# Side-chain swaps in a nanobody against an LcrH/SycD chaperone

The target is LcrH/SycD, a type III secretion low calcium response chaperone from Variovorax. The site is a mostly helical surface that mixes nonpolar and charged side chains.

Target sequence: MTSLHSGAERAPNVPAAPDAPGNLDTLLRDLQERVRTVTQRLSEPQLNSIYSAAYNLLQQGAPDRAARMFDMLIGLRPDRARYWHAAGICRRRQEEFAIAVEAFGRAFELDPAFLDCGLMQAESMLLMQRRAEAAQVLDRVEAMAREQGNGPAMARAEGLRELIKGPKA

Starting nanobody, 119 residues: QVKLQESGGGLVQPGGSLRLSCASSVPLNIDFSLGWYRQAPGKQRELVAGISGYGFTYYADSVKGRFTISRDDAKNTVFLQMNSLTTEDTAVYYCNAGNDLGGRYPQYWGQGTQVTVSS

Folding the sequences together gives this model.
Amino acid sequence: MTSLHSGAERAPNVPAAPDAPGNLDTLLRDLQERVRTVTQRLSEPQLNSIYSAAYNLLQQGAPDRAARMFDMLIGLRPDRARYWHAAGICRRRQEEFAIAVEAFGRAFELDPAFLDCGLMQAESMLLMQRRAEAAQVLDRVEAMAREQGNGPAMARAEGLRELIKGPKA
Amino acid sequence: QVKLQESGGGLVQPGGSLRLSCASSVPLNIDFSLGWYRQAPGKQRELVAGISGYGFTYYADSVKGRFTISRDDAKNTVFLQMNSLTTEDTAVYYCNAGNDLGGRYPQYWGQGTQVTVSS
Repeated sequence: MTSLHSGAERAPNVPAAPDAPGNLDTLLRDLQERVRTVTQRLSEPQLNSIYSAAYNLLQQGAPDRAARMFDMLIGLRPDRARYWHAAGICRRRQEEFAIAVEAFGRAFELDPAFLDCGLMQAESMLLMQRRAEAAQVLDRVEAMAREQGNGPAMARAEGLRELIKGPKA
Repeated sequence: QVKLQESGGGLVQPGGSLRLSCASSVPLNIDFSLGWYRQAPGKQRELVAGISGYGFTYYADSVKGRFTISRDDAKNTVFLQMNSLTTEDTAVYYCNAGNDLGGRYPQYWGQGTQVTVSS
């Protein structure tokens, strides 16, 4: 932990300067483990309450504040596709399409059956003119939509694919 | 709470046209994907056409080239222009508004409008 991040406030105070050998390293590791253990004890209802509050902020037109709360949820449970999906929506609302693509992509990797994530990823890529990448995402969406028998998702993917072809020749 | 009201259904001859409208009780914006679904007697409800918040349109194969979906957010209305109708298009047509916010918000459905294509 020798890297420094500019300006950001960090976790609660740690004791003493890091140059102290041996005993300080043990203390820092113990503090870090205790913080991790406390944050891992949040219950599912508590996480759902935070999720709901973040969505309320998004509905109130505060996507930047909502994004910070969804980023916190991601830090607590990085394996929850719906947190990455909601973060992507917040970034898309802020027209931060490159970040939205990464968030939707992460959600779609975590849950390949969550086709809305793939569709929103492809839409965000098209808004950035990243046509080749959108086509690759749509291949995955179409394959899963076919497996699910999901006609609406298939139709949406086909519609986006028409835009990838560009102006008709 | 979004309330949707369809209009424009009715009886039409094969080869004819109808224009369906769906008025929303609240402003439509980029957060809403809008669509038309239909249900014929004895069949499951199926997608007809959809339009995303960014204006990307999509259609069921059975209606491509014949139907056109559009939205007018200033009038809080979504439209379905139906041309070259056949008896296979006979169904109750439902307007749908879904929120793209990760499934947190429910899908909203209109009560439906009957379209009958008969000679």

All structures and binding effects here are computed, not measured. Numbering is sequential along each chain and follows no antibody scheme. Every swap is in the binder, and each mutant is compared with the baseline, the best design so far.

## Glycine 102 to tyrosine

With glycine 102 to tyrosine, the mutant is predicted to far outperform the baseline. This CDR3 glycine only grazes target Tyr51 and His85, whereas tyrosine packs against target Tyr55 and hydrogen-bonds to it. Binder Asp31 also gains a salt bridge to target Arg92, though binder Arg104 and Tyr105 lose their contacts. The swap is kept.

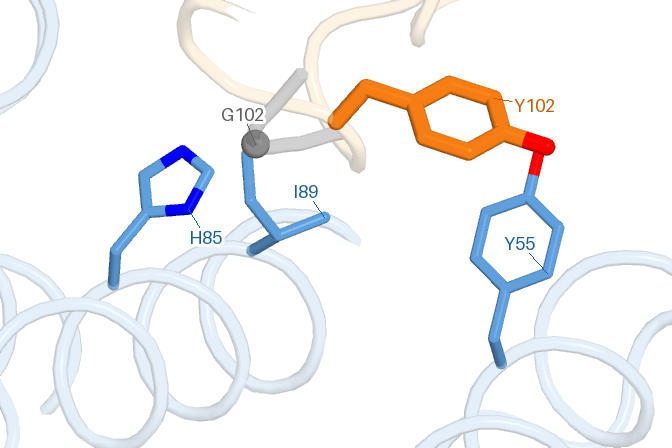
Glycine 102 to tyrosine with target Tyr55, His85 and Ile89, showing the old side chain in gray, the new in orange and the target in blue. The close-ups each come from a single predicted structure, whose polar contacts are dashed; a bond that most other predictions lack is treated as absent in the text.

## Tyrosine 105 to asparagine

The tyrosine 105 to asparagine mutant is expected to bind much more loosely. Tyr105, in CDR3, now has no stable target contact, yet the mutant cannot be placed reliably. The contacts do not explain this; the ring may support the loop. Tyrosine stays.

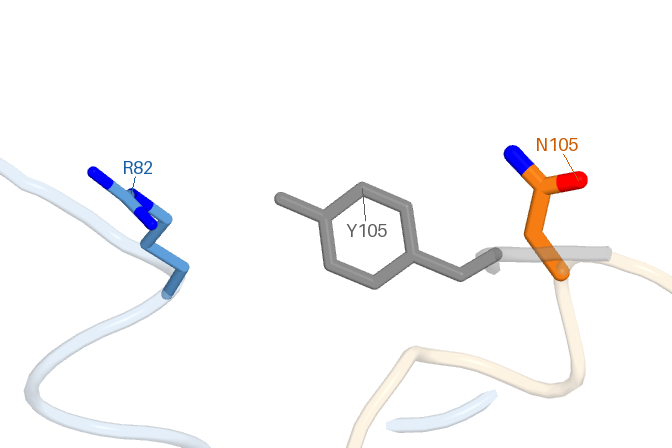
Tyrosine 105 to asparagine, with target Arg82.

## Serine 33 to threonine

For this binder, serine 33 to threonine helps predicted binding. Both residues at this CDR1 position just brush target Arg156, so the benefit may be indirect. Binder Leu101 exchanges target Gln59 for the nonpolar Ala86, while binder Tyr102 loses its hydrogen bond. Threonine joins the baseline.

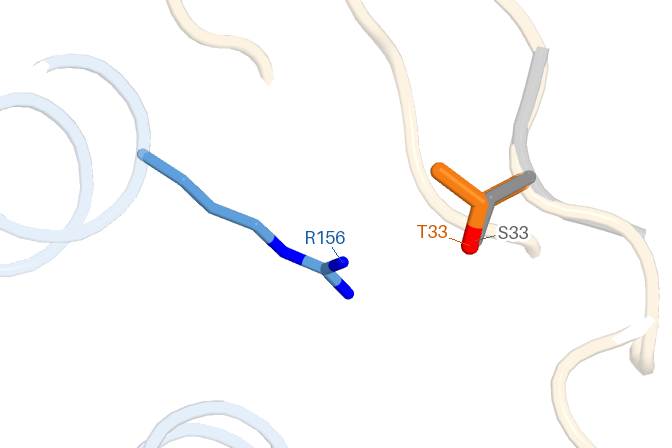
Serine 33 to threonine, with target Arg156.

## Arginine 104 to glycine

The modelled effect of arginine 104 to glycine is weaker binding. Removing this CDR3 side chain relieves a like-charge approach to target Arg156, but two salt bridges vanish elsewhere: binder Asp31 to target Arg92, and binder Lys64 to target Glu158. Those losses may outweigh the relief. Arginine stays.

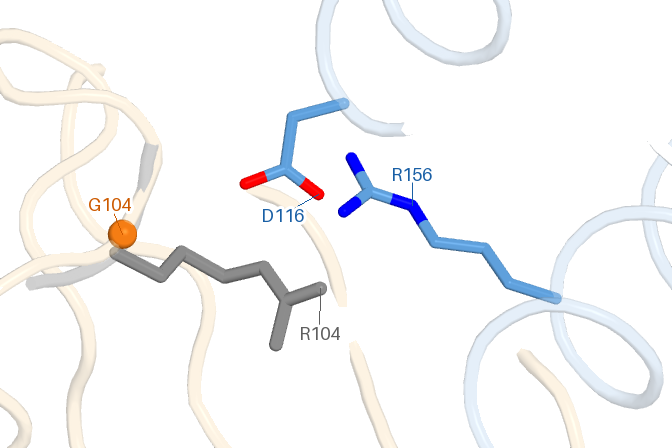
Arginine 104 to glycine, with target Asp116 and Arg156.

## Leucine 101 to threonine

If leucine 101 becomes threonine, the baseline is predicted to be the better binder by far. This CDR3 leucine nestles against target Tyr55, Leu58, Ala86 and Ile89. Threonine, shorter and more polar, keeps only Ile89 and probably underfills the pocket. The swap is dropped.

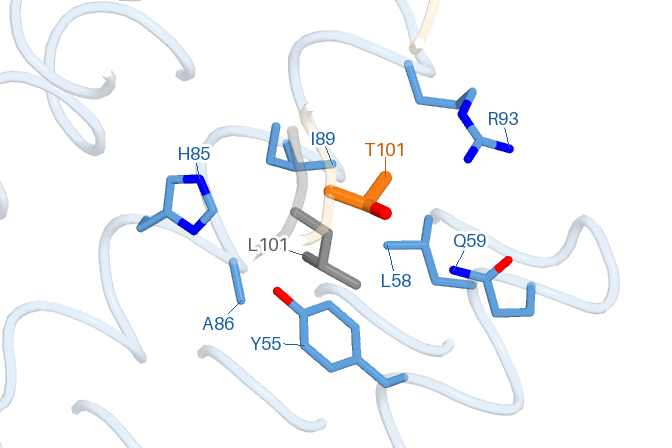
Leucine 101 to threonine, with target residues including Tyr55, Leu58, Ala86 and Ile89.

## Leucine 101 to asparagine

The leucine 101 to asparagine mutant is also expected to bind far more loosely. Asparagine resembles leucine in shape but merely skims target Tyr51 and Tyr55, suggesting that a polar amide suits this greasy pocket poorly. Leucine stays.

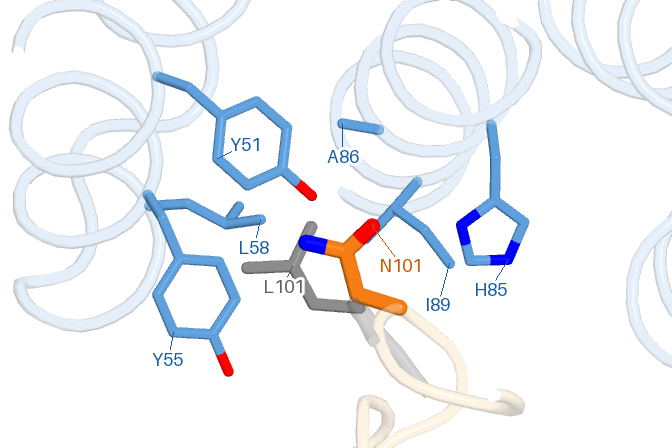
Leucine 101 to asparagine, with target residues including Tyr51, Tyr55, Ala86 and Ile89.

## Asparagine 99 to aspartate

Asparagine 99 to aspartate improves computed binding. The CDR3 asparagine hardly reaches target Tyr55 and Gln59, while aspartate, a strong acceptor, hydrogen-bonds to Tyr55. This may settle the loop, since binder Leu101 now also packs against target Tyr51, and binder Arg104 against target Phe114. The swap is carried forward.

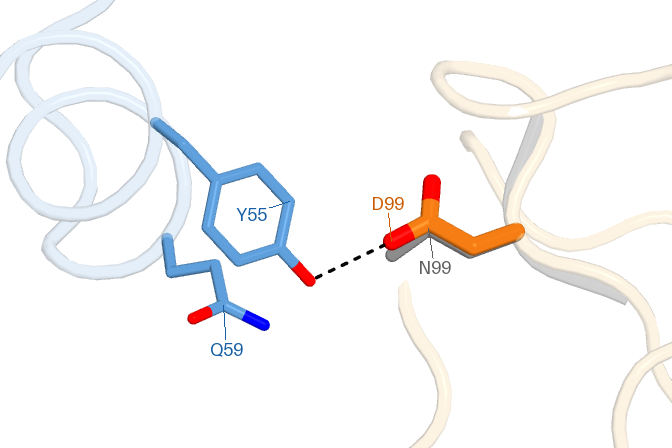
Asparagine 99 to aspartate, with target Tyr55 and Gln59.

## Leucine 101 to isoleucine

Leucine 101 to isoleucine makes predicted binding neither stronger nor weaker. Isoleucine retains target Tyr55, Ala86 and Ile89 and trades Tyr51 for Phe70. Nonpolar bulk seems to matter more here than exact branching. The baseline keeps leucine.

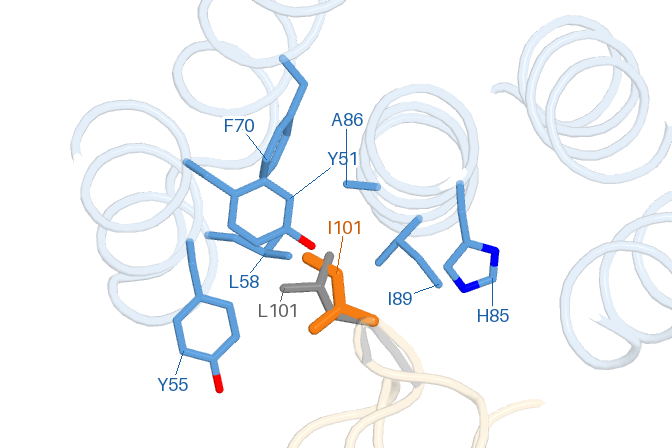
Leucine 101 to isoleucine, with target residues including Tyr51, Tyr55, Phe70 and Ile89.

## Arginine 104 to glycine, with Asp99 present

If arginine 104 becomes glycine now, the mutant is expected to match the baseline. Arginine here forms a salt bridge with target Asp111, packs against Phe114 and makes a backbone hydrogen bond with Asp116; glycine only grazes target Met120. These contacts appear dispensable, and this time the distant salt bridges survive. Arginine is retained.

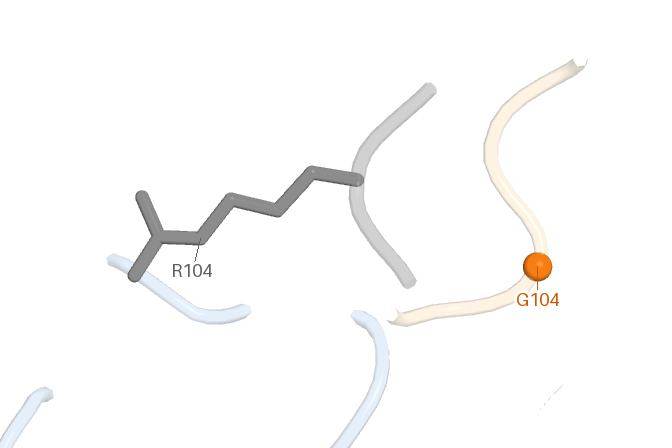
Arginine 104 to glycine, with the old binder laid onto the new pose and no target residue near enough to draw.

## Serine 52 to threonine

The serine 52 to threonine mutant is modelled as on par with the baseline. Both residues at this CDR2 position make only glancing contact with target Glu123 and Arg156, so the added methyl apparently contributes little. Serine stays.

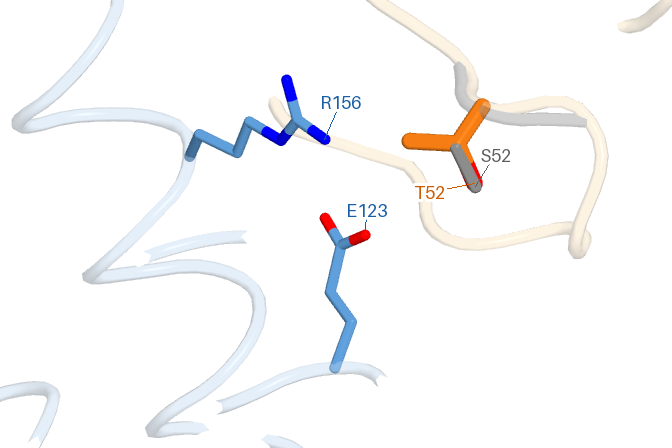
Serine 52 to threonine, with target Glu123 and Arg156.

## Glycine 98 to glutamate

Glycine 98 to glutamate is neutral for predicted binding. This CDR3 glycine has no lasting target contact, and glutamate brings a like charge near target Asp116. Any repulsion seems small or is offset by binder Tyr102 newly packing against target Tyr51. The swap is not kept.

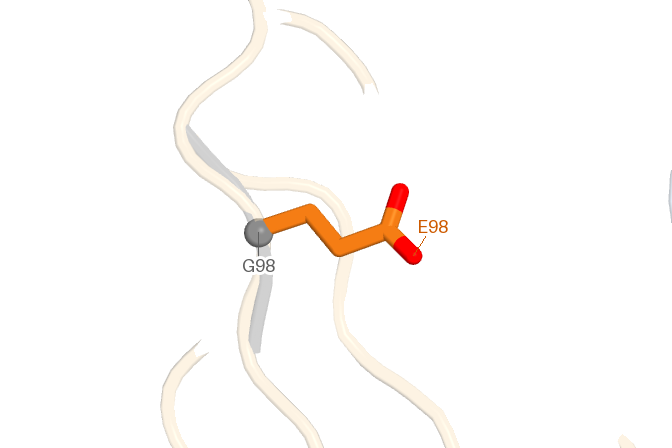
Glycine 98 to glutamate, with no target residue near enough to draw.

## Phenylalanine 56 to lysine

The expected effect of phenylalanine 56 to lysine is much weaker binding. The CDR2 ring lies against target Glu123, Leu126, Leu127, Leu160 and Leu163, and the mutant has no dependable pose. A charged side chain probably cannot replace it among these leucines, even with a glutamate nearby. Phenylalanine stays.

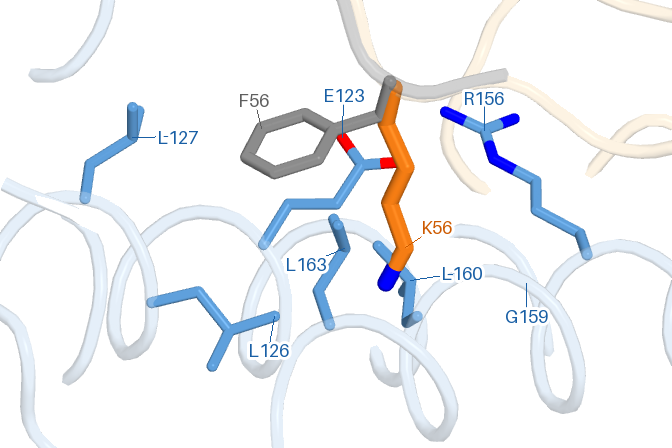
Phenylalanine 56 to lysine, laid onto the earlier design's pose, with target residues including Glu123, Leu126, Leu127, Leu160 and Leu163.

## Leucine 101 to threonine, with Asp99 present

If leucine 101 becomes threonine in this baseline, predicted binding again falls far behind. Threonine hydrogen-bonds to target Tyr55 and Gln59 and packs against Tyr55, Leu58 and Ile89, but gives up Tyr51 and Ala86. Polar bonds apparently cannot make up for lost nonpolar bulk. Leucine remains.

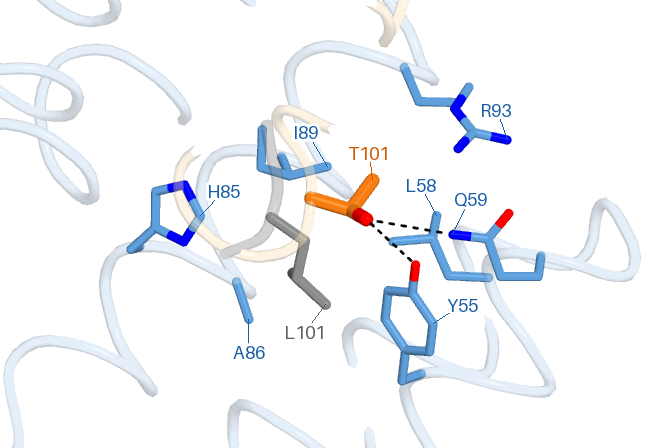
Leucine 101 to threonine, with target residues including Tyr55, Leu58, Gln59 and Ile89.

## Aspartate 100 to glutamate

The aspartate 100 to glutamate mutant is expected to bind more loosely. Both CDR3 acids form a salt bridge with target Arg92, make a backbone hydrogen bond with His85 and pack against Met120. Glutamate adds a bridge to target Arg156 but approaches the like-charged Glu123, and binder Asp31, Leu101 and Arg104 lose contacts. Its length may disturb the fit. Aspartate stays.

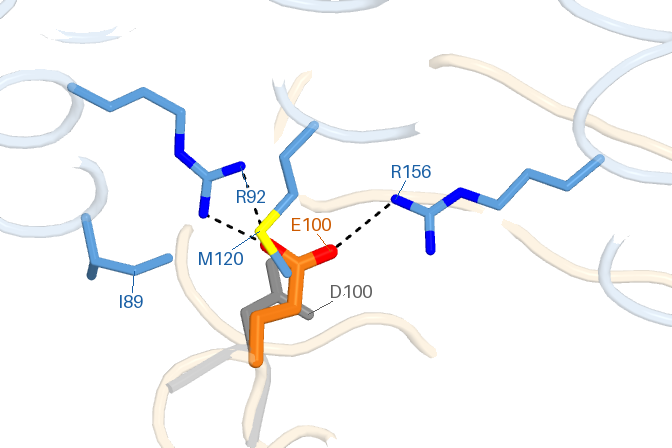
Aspartate 100 to glutamate, with target Ile89, Arg92, Met120 and Arg156.

## Threonine 33 to valine

For this binder, threonine 33 to valine greatly hinders modelled binding. Valine has a methyl in place of the hydroxyl and grazes target Arg156 just as threonine does. However, binder Phe56 loses target Leu126, and binder Leu101 loses target Tyr51 and Ile89. The hydroxyl may help position both loops. Threonine remains.

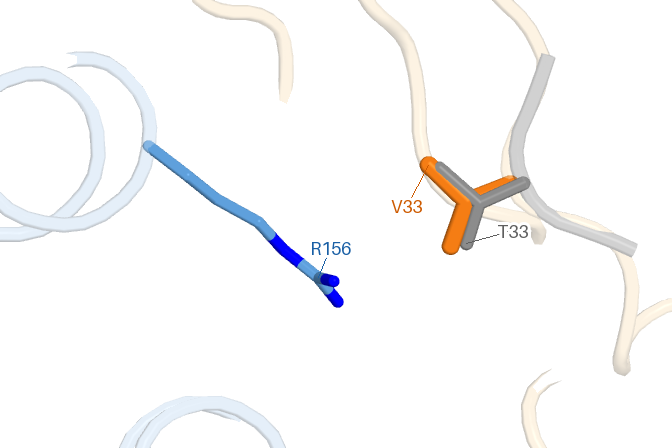
Threonine 33 to valine, with target Arg156.

## Tyrosine 102 to glutamate

Tyrosine 102 to glutamate leaves predicted binding about the same, although packing against target Tyr55 fades to a light touch. The ring is thus not essential in this baseline, and the earlier gain may owe something to replacing a flexible glycine. Tyrosine is retained.

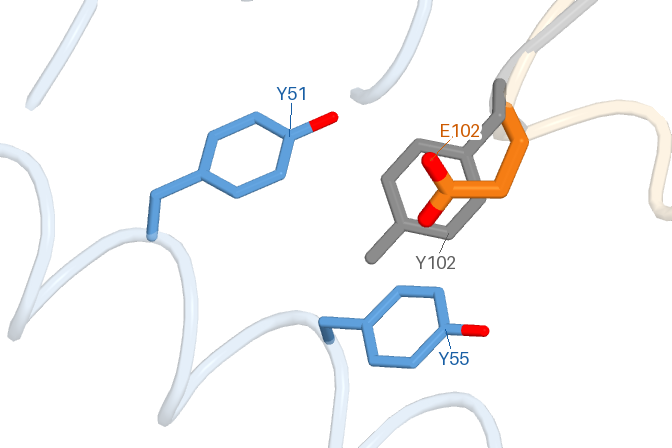
Tyrosine 102 to glutamate, with target Tyr51 and Tyr55.

## Aspartate 99 to tyrosine

If aspartate 99 becomes tyrosine, the baseline is expected to be much the better binder. Aspartate hydrogen-bonds to target Tyr55, whereas the mutant yields no trustworthy pose. A ring may be too bulky where asparagine and aspartate fit. The swap is dropped.

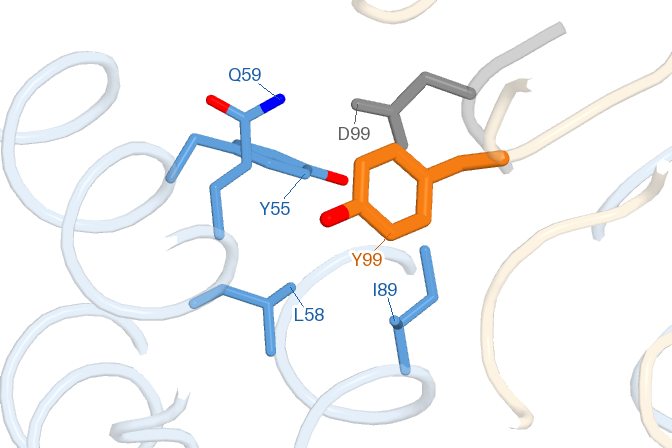
Aspartate 99 to tyrosine, with target Tyr55, Leu58, Gln59 and Ile89.

## Tyrosine 58 to glycine

The tyrosine 58 to glycine mutant is predicted to bind less tightly. This CDR2 ring rests on target Ala155 and Arg156, which glycine scarcely reaches. The lost packing probably outweighs a new hydrogen bond from binder Asp99 to target Gln59. Tyrosine stays.

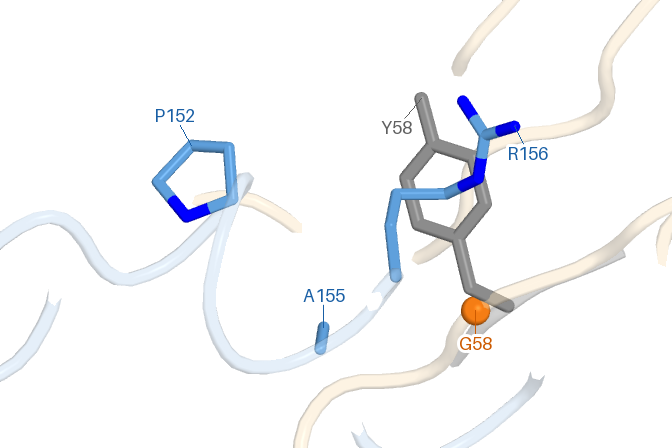
Tyrosine 58 to glycine, with target Pro152, Ala155 and Arg156.

## What the target favors

The best design carries glycine 102 to tyrosine, serine 33 to threonine and asparagine 99 to aspartate. It has a confidently modelled interface and is predicted to bind far better than the starting nanobody.

Final sequence: QVKLQESGGGLVQPGGSLRLSCASSVPLNIDFTLGWYRQAPGKQRELVAGISGYGFTYYADSVKGRFTISRDDAKNTVFLQMNSLTTEDTAVYYCNAGDDLYGRYPQYWGQGTQVTVSS

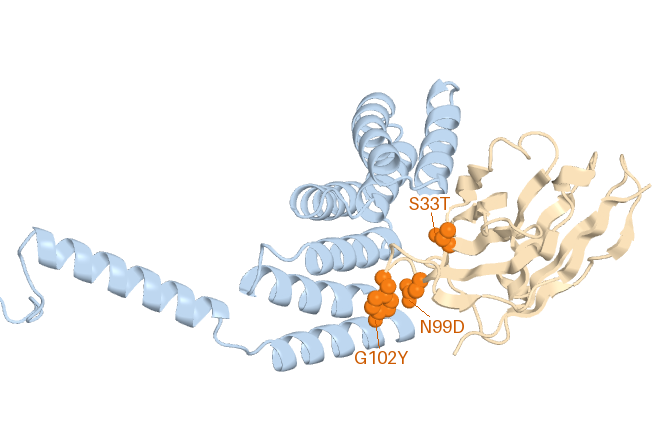
The final complex, with the target in pale blue, the binder in pale orange and the changed side chains as orange spheres.

The predictions favor filling two nonpolar patches: binder Phe56 against the target's leucine cluster, and leucine or isoleucine at binder position 101 against target Tyr55, Ala86 and Ile89. Binder Tyr58 adds useful packing. Short acids suit binder positions 99 and 100, facing target Tyr55 and Arg92 respectively. Binder Asp31, Tyr54 and Lys64 also contact the target but are untested.

The predictions also favor Thr33 and Tyr105 in the binder despite their scant contact, and a side chain at 102, whether tyrosine or glutamate. They disfavor lysine at 56, small polar residues at 101, a ring at 99, a longer acid at 100, valine at 33 and glycine at 58.